# A nanobody against cytochrome c oxidase subunit 6B1

The surface this nanobody covers on bovine cytochrome c oxidase subunit 6B1 spans neighbouring helices, their adjoining loops and the C-terminal tail. It mixes aromatic rings with polar and positively charged side chains.

Target sequence: AEDIQAKIKNYQTAPFDSRFPNQNQTRNCWQNYLDFHRCEKAMTAKGGDVSVCEWYRRVYKSLCPISWVSTWDDRRAEGTFPGKI

Starting nanobody: EVQLVESGGGLVQPGGSLRLSCAASGFLSDQDVMSWVRQAPGKGLEWVATILVPFGYIDYVDSVQGRFTISRDNAKKSLYLQMNSLRAEDTAVYYCARWSLEGYGYDSAHEKRGQGTLVTVSS

Co-folded model of the target and the binder:
Amino acid sequence: AEDIQAKIKNYQTAPFDSRFPNQNQTRNCWQNYLDFHRCEKAMTAKGGDVSVCEWYRRVYKSLCPISWVSTWDDRRAEGTFPGKI
Amino acid sequence: EVQLVESGGGLVQPGGSLRLSCAASGFLSDQDVMSWVRQAPGKGLEWVATILVPFGYIDYVDSVQGRFTISRDNAKKSLYLQMNSLRAEDTAVYYCARWSLEGYGYDSAHEKRGQGTLVTVSS
């Protein structure tokens, strides 16, 4: 836990880039896709209730283009998704 | 359309270091997700590391955490993988990959991979 908090404290965020005014939506899409699948994996592994992950799913389903989600789902199945889950 | 060219592979002894480079030609957005994937002889592709600088996301597969460092130079349209403390199991062809996040609302979700660069870790 302390290692995670130190890692968060040391993260640098990218400067806001006004050339891409919808980048908060893109960031939220990416992060909620990751959070859903991390949550689902964690709950499944401990026999917990995966319905607690539903908020993340609703958010990414709302924000992410369908084609992104479809391809990311394929990459997760083959082990090449470019995010840690 | 973007093209990706990997370089920097070679033969190195266990415990050694290599720095891989990936040069992009064509359009590359600072919003793109850049990653390294690798394929060991006779194995499938394995994700290694990802960087998405504008959002502060950097992550690694557990087997390389602490040994590899991904970085990106947006001005040079280049992606790097610094590999330290190399092990025999790191032997693979390493591919640079890009996932486009540009064109929200367009069909712009394009993944590209380069030709790969071979890293051999052997004594």

All structures and binding effects described here come from computation rather than experiment. Residues are numbered sequentially along each chain, without an antibody numbering scheme, and belong to the nanobody unless marked as the target's. Each mutant is made from, and compared with, the current lead, which at first is the starting nanobody.

## CDR3 and the target's helices

Q: What does mutating Tyr104 to Ile in CDR3 do?

A: It is predicted to impair binding. Tyr104 hydrogen-bonds to the backbone of target Leu63 and rests against target Pro65. An isoleucine side chain cannot form that bond, which may explain the loss, but the mutant cannot be placed reliably on the target.

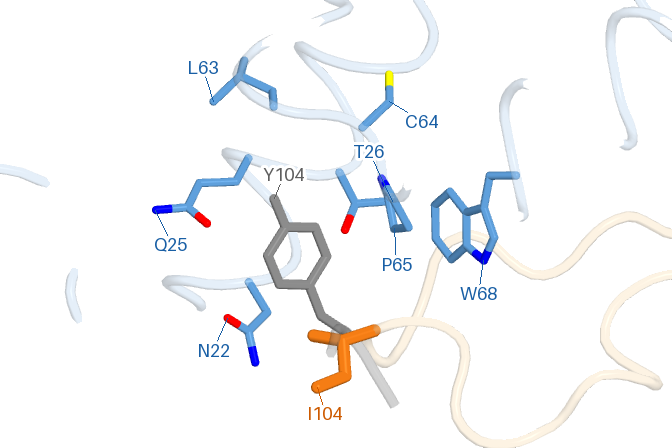
Tyr104 to Ile, with the old side chain in gray, the new one in orange and target residues, including Leu63 and Pro65, in blue. Throughout, dashed lines are the polar contacts of just the one model drawn; the description keeps to bonds found in a majority of the models.

Q: How does Trp99 to Ser, also in CDR3, fare?

A: The mutation is predicted to be neutral, and is not kept. The indole lies against target Trp68, Thr71 and Trp72, whereas serine only grazes target Thr71. Contacts gained elsewhere, including Val37 against target Thr80, may offset the lost packing.

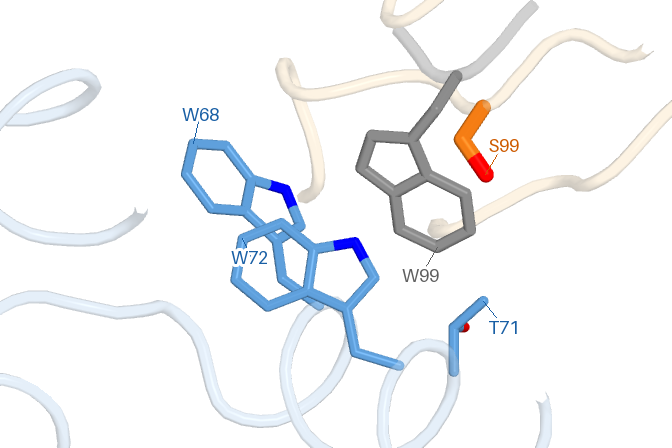
Trp99 to Ser beside target Trp68, Thr71 and Trp72.

Q: What about the next residue, Ser100 to Val?

A: A neutral effect is predicted. Either side chain only brushes target Trp68. The nanobody shifts, so that Gln31 gains hydrogen bonds to target Asn22 and Thr26 while Trp99 leaves target Trp68 and Val33 leaves target Pro82. The current lead stays.

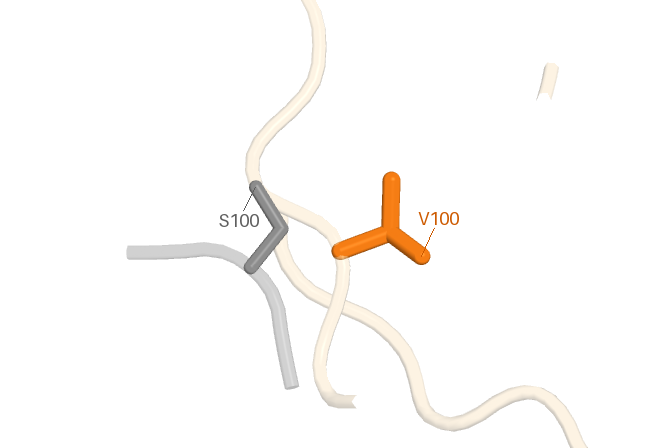
Ser100 to Val, with no target residue near enough to draw.

## CDR1 and CDR2 near target Gln23 and Arg27

Q: What follows from Phe55 to Ile in CDR2?

A: It is predicted to be neutral, so Phe55 remains. Both side chains lie against target Arg27. Arginine has a hydrocarbon stem as well as a charged tip, which may let an aliphatic partner stand in for the ring.

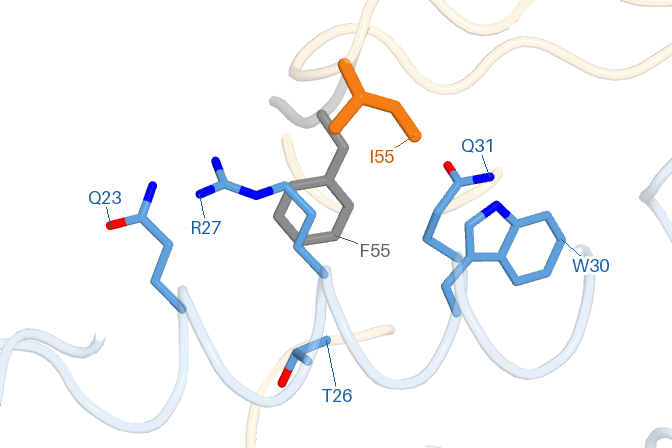
Phe55 to Ile near target Thr26, Arg27 and Trp30.

Q: How does Gln31 to Tyr in CDR1 affect binding?

A: It is predicted to improve binding slightly, and this mutant becomes the current lead. A hydrogen bond to target Gln23 gives way to packing against the same residue. Framework Tyr60 also gains a backbone hydrogen bond to target Lys84, so the small benefit need not be local.

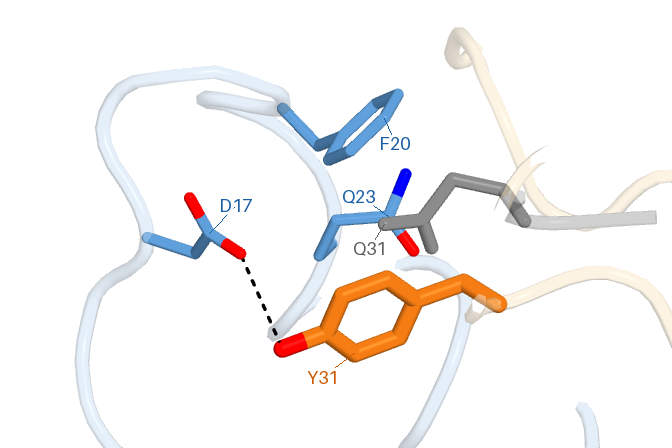
Gln31 to Tyr with target Asp17, Phe20 and Gln23.

Q: With Tyr31 in place, what does Phe55 to Leu do?

A: The mutation is predicted to be deleterious. Leucine keeps the contact with target Arg27 and reaches target Trp30, so local packing does not explain the result. The cost may lie farther away, where Tyr60 loses its bond to target Lys84 and His110 leaves target Trp68.

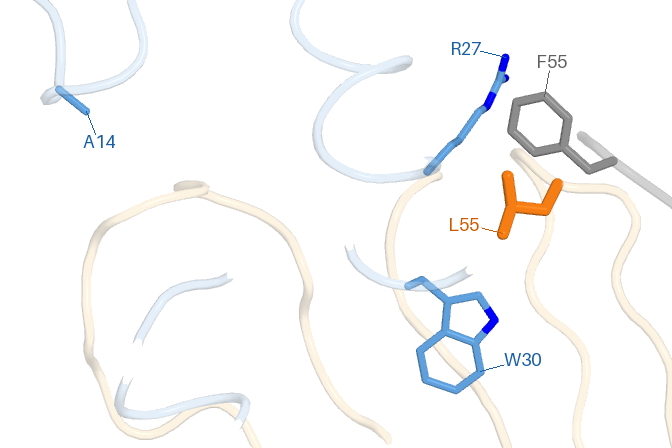
Phe55 to Leu with target Ala14, Arg27 and Trp30.

Q: What is the joint effect of Phe55 to Ile and, in CDR3, Trp99 to Asp and Glu111 to Asp?

A: Together they are predicted to impair binding. In the current lead, Phe55 meets target Arg27, Trp99 covers the patch around target Trp72, and Glu111 forms a salt bridge with target Arg75. The mutant has no dependable modelled complex, and no single mutation can be blamed.

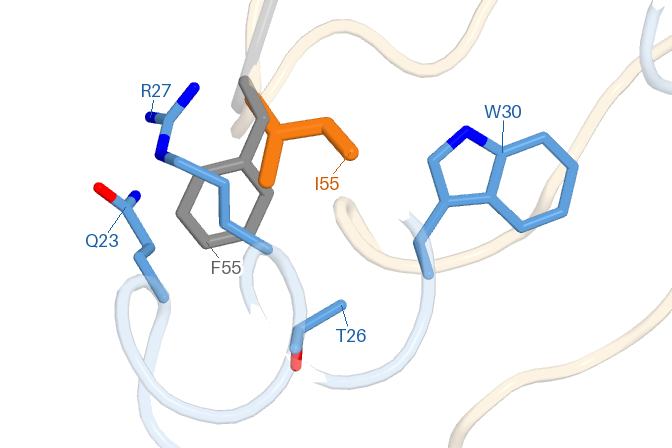
Phe55 to Ile near target Arg27 and Trp30, with the old binder overlaid on the new pose.

Q: How does Tyr31 to Ile compare?

A: Isoleucine is predicted to be deleterious. Tyrosine lies against target Gln23, and a side chain branched close to the backbone may fit less well there. That remains a guess, because the mutant's binding geometry is uncertain.

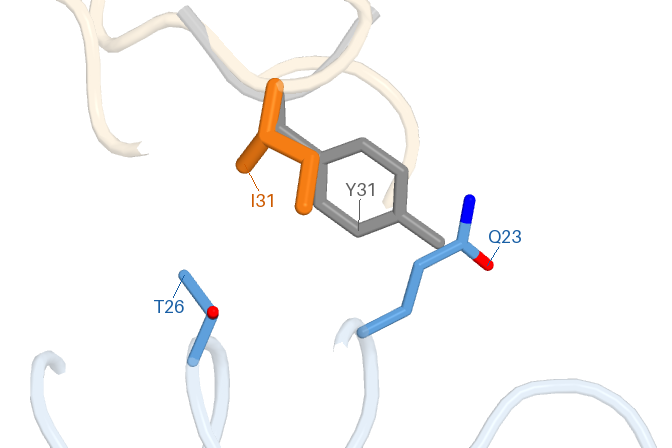
Tyr31 to Ile near target Gln23 and Thr26, with the old binder overlaid on the new pose.

Q: And Tyr31 to Ser?

A: This one is predicted to be neutral. Serine makes no lasting contact with the target, and Tyr57, Asp59 and Tyr60 lose polar links to target Lys84. The contacts do not explain this tolerance, though it suggests the ring contributes little in this background. Tyr31 is retained.

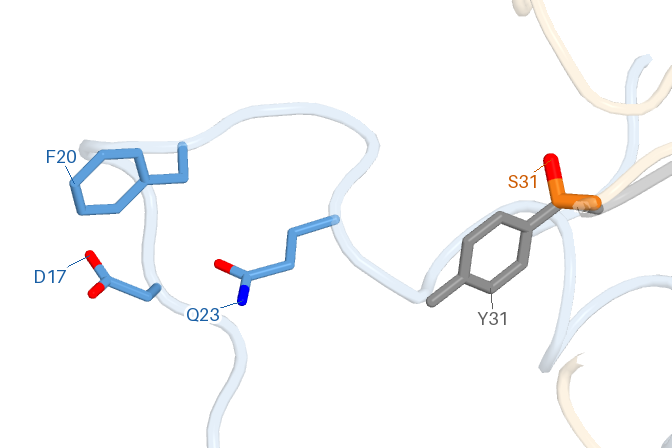
Tyr31 to Ser with target Asp17, Phe20 and Gln23.

Q: What happens with Phe55 to Tyr?

A: It is predicted to impair binding. The ring that rests on target Arg27 gains only a hydroxyl, yet no trustworthy placement emerges. Burying a hydroxyl without a hydrogen-bond partner is costly, which is one possible reason.

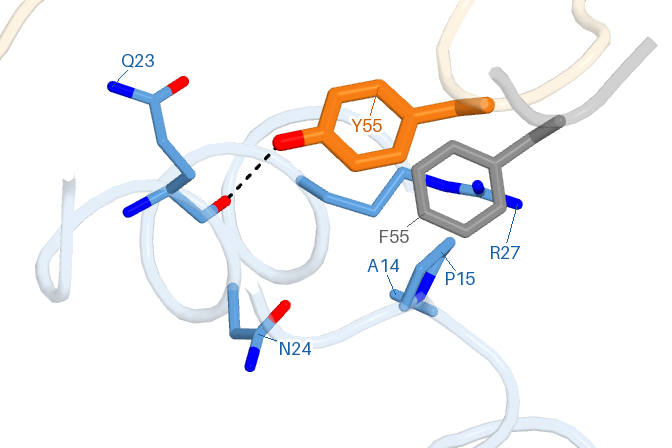
Phe55 to Tyr near target Gln23, Asn24 and Arg27.

## CDR3 and CDR2 across the helical face

Q: What does Glu102 to Ile in CDR3 do?

A: It is predicted to be deleterious. Glutamate only skims target Gln23, while isoleucine settles against target Phe20. That pairing looks chemically reasonable, but Tyr60 loses its bond to target Lys84, which may count against it. A new hydrophobic contact does not guarantee a better design.

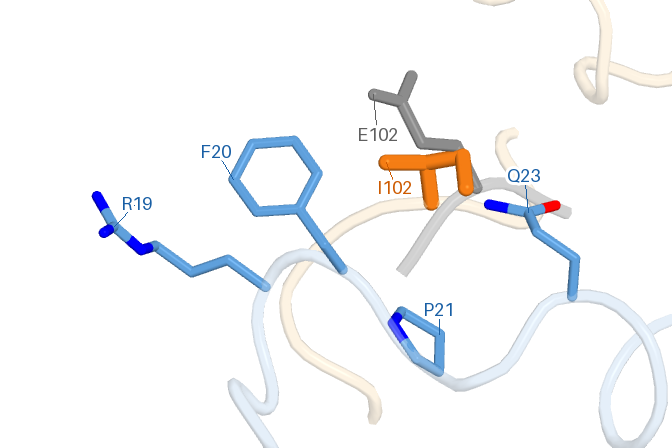
Glu102 to Ile beside target Arg19, Phe20, Pro21 and Gln23.

Q: How does Trp99 to Asp fare alone?

A: The predicted effect is neutral, and the current lead is unchanged. Packing against target Trp68, Thr71 and Trp72 is replaced by a salt bridge to target Arg75 as the nanobody moves. Glu111 loses its own bridge to that arginine, so one acid appears to substitute for the other.

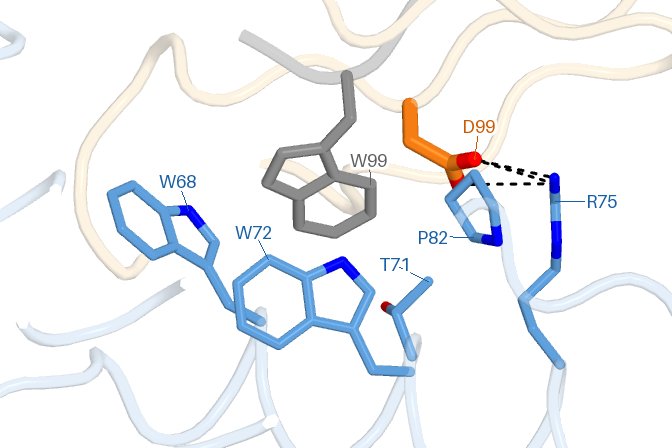
Trp99 to Asp near target Trp68, Trp72 and Arg75.

Q: What results from combining Pro54 to Ala in CDR2 with Trp99 to Gln and Glu111 to Asp?

A: The combination is predicted to improve binding greatly and becomes the current lead. Pro54 has no stable target contact, whereas the Ala54 backbone hydrogen-bonds to target Arg27. Gln99 trades the indole's broad packing for a hydrogen bond and contact with target Trp72. Asp111 keeps the salt bridge to target Arg75 and also lies against it.

Removing proline may relax CDR2, and the shorter CDR3 side chains may let the surfaces settle together. None of the mutations is tested alone, so the credit belongs to the set.

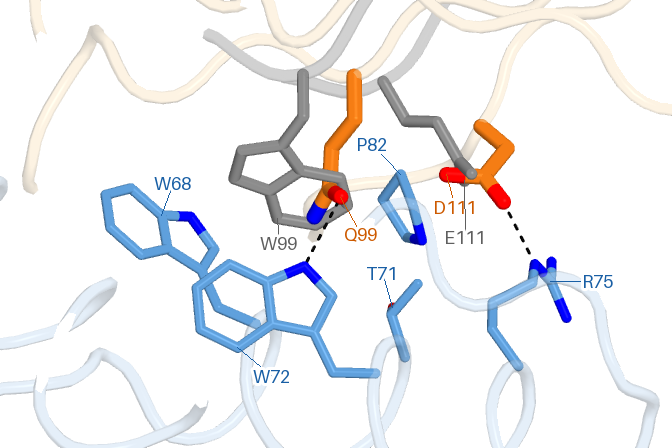
Trp99 to Gln and Glu111 to Asp near target Trp68, Trp72 and Arg75.

Q: In this background, what does Phe55 to Leu do?

A: Here it is predicted to be beneficial, and it is carried into the current lead. Like phenylalanine, leucine contacts target Thr26, Arg27 and Trp30. Elsewhere, Tyr31 and Glu102 gain contact with target Phe20, while Leu101 leaves target Thr26. The same mutation is predicted to be deleterious in the earlier background, so its value seems to depend on how the surrounding loops sit.

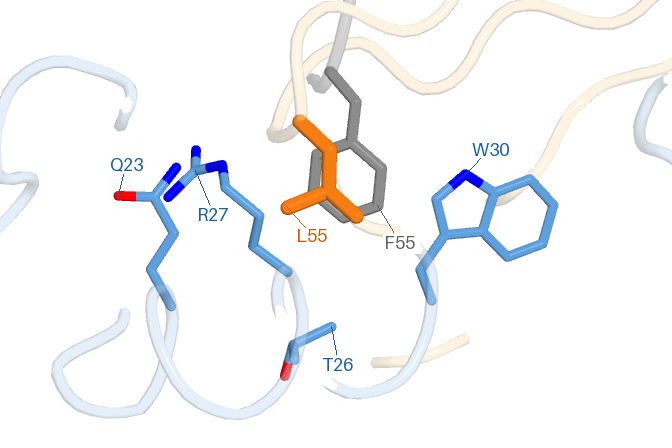
Phe55 to Leu with target Gln23, Thr26, Arg27 and Trp30.

## Around target Phe20, Arg75 and the tail

Q: What is the effect of Tyr31 to Phe together with Thr50 to Met and Asp59 to Glu in CDR2?

A: This mutant is predicted to impair binding severely. Tyr31 lies against target Phe20, Gln23 and Thr26, Thr50 hydrogen-bonds to the backbone of target Pro82, and Asp59 pairs with target Arg38 and Lys84. Methionine lacks threonine's hydroxyl, and glutamate holds its charge farther out. Either could disturb the grip on the tail, but the mutant cannot be modelled with confidence and the causes cannot be separated.

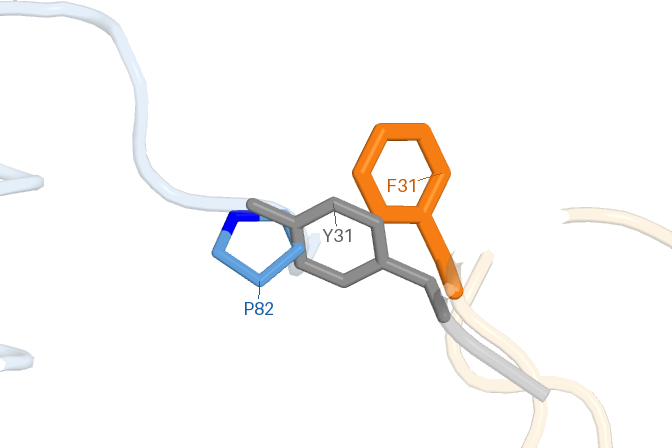
Tyr31 to Phe, with target Pro82 drawn and the old binder overlaid on the new pose.

Q: How does Asp111 to Ala fare?

A: It is predicted to be neutral, and Asp111 stays. Alanine gives up the salt bridge to target Arg75 and makes no persistent contact. The bridge may be worth little, as is common for charges near solvent, or new contacts of Tyr104 with target Arg19 and Tyr106 with target Thr71 may compensate.

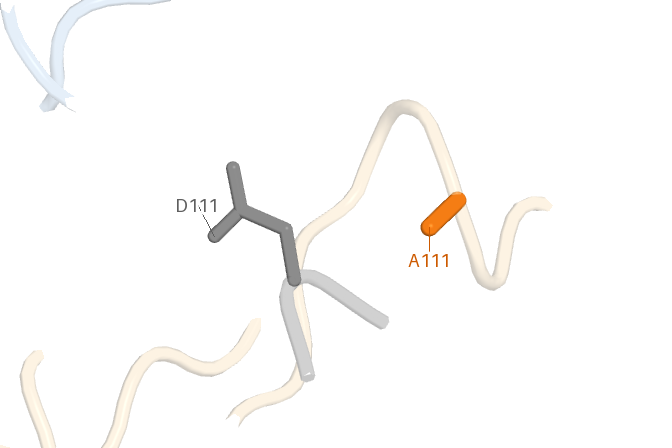
Asp111 to Ala, with the old binder overlaid on the new pose and no target residue near enough to draw.

Q: What does Tyr31 to Asp do?

A: Aspartate is predicted to impair binding. Packing against target Phe20, Gln23 and Thr26 disappears, and Asp59 loses its bridge to target Arg38. Since serine is tolerated in an earlier background, the cost may reflect the negative charge, or the wider contact that tyrosine now makes.

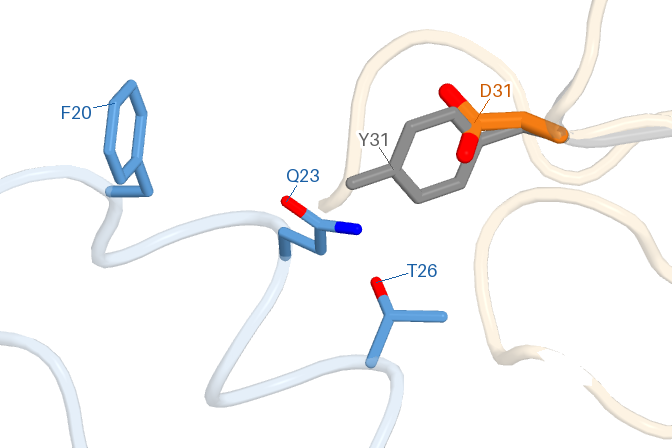
Tyr31 to Asp with target Phe20, Gln23 and Thr26.

Q: What happens when Tyr31 to Phe is combined with Ser100 to Phe and Ser108 to Tyr in CDR3?

A: The set is predicted to be strongly deleterious. Phe31 keeps target Gln23 and Thr26 but loses target Phe20. Phe100, like serine, scarcely reaches target Trp68, and Tyr108 meets target Thr80 instead of skimming target Ser67 and Trp68. The nanobody shifts, and Asp59 and Tyr60 lose their links to target Lys84. Added CDR3 bulk may be responsible, though no mutation is isolated.

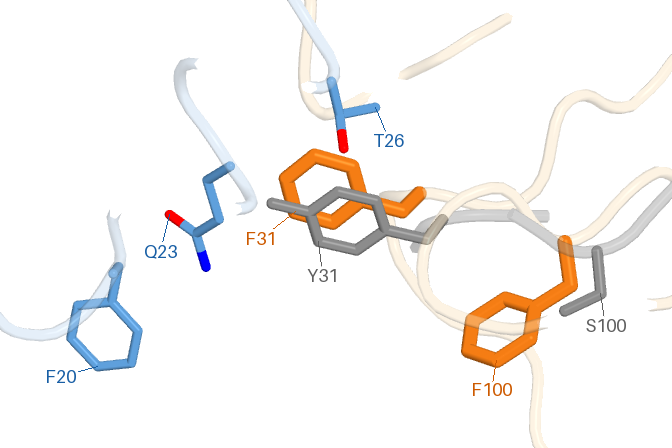
Tyr31 to Phe and Ser100 to Phe, with target Phe20, Gln23 and Thr26.

## The whole interface

The best design overall carries Gln31 to Tyr, Pro54 to Ala, Phe55 to Leu, Trp99 to Gln and Glu111 to Asp. It is predicted to bind far better than the starting nanobody, and its interface is modelled with confidence.

Final sequence: EVQLVESGGGLVQPGGSLRLSCAASGFLSDYDVMSWVRQAPGKGLEWVATILVALGYIDYVDSVQGRFTISRDNAKKSLYLQMNSLRAEDTAVYYCARQSLEGYGYDSAHDKRGQGTLVTVSS

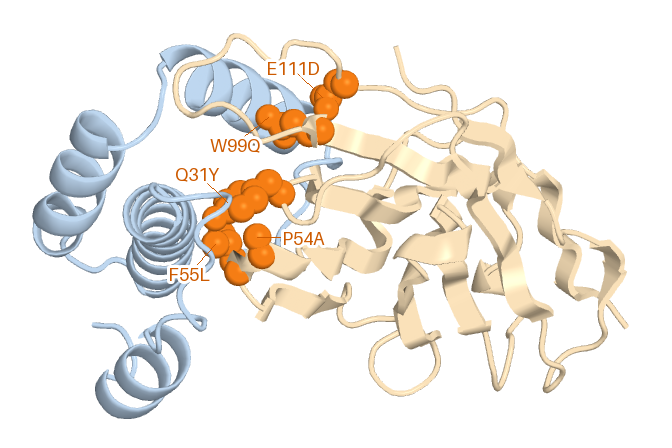
The final complex, with the target in pale blue, the binder in pale orange and the side chains that differ from the start as orange spheres.

At the target's tail, the predictions favor keeping Trp47 along target Gly79 to Lys84, with Val37 and Leu45 against target Thr80. Thr50 and Tyr57 supply hydrogen bonds, while acidic Asp59 and Asp62 meet target Lys84, and Asp59 also reaches target Arg38. This advice rests mainly on modelled contacts, as none of these positions is mutated alone.

On the helical face, the predictions favor tyrosine at 31 against target Phe20, Gln23 and Thr26, and Ala54, Gln99 and Asp111 as a set. With that set present, leucine at 55 suits the patch at target Arg27 and Trp30. Neither a large aromatic at 99 nor the salt bridge at 111 appears essential.

They disfavor isoleucine or aspartate at 31, tyrosine at 55, isoleucine at 102 or 104, and both combinations containing Phe31. Position 55 shows that such preferences can reverse when other residues change, so each holds most firmly in the background where it is computed.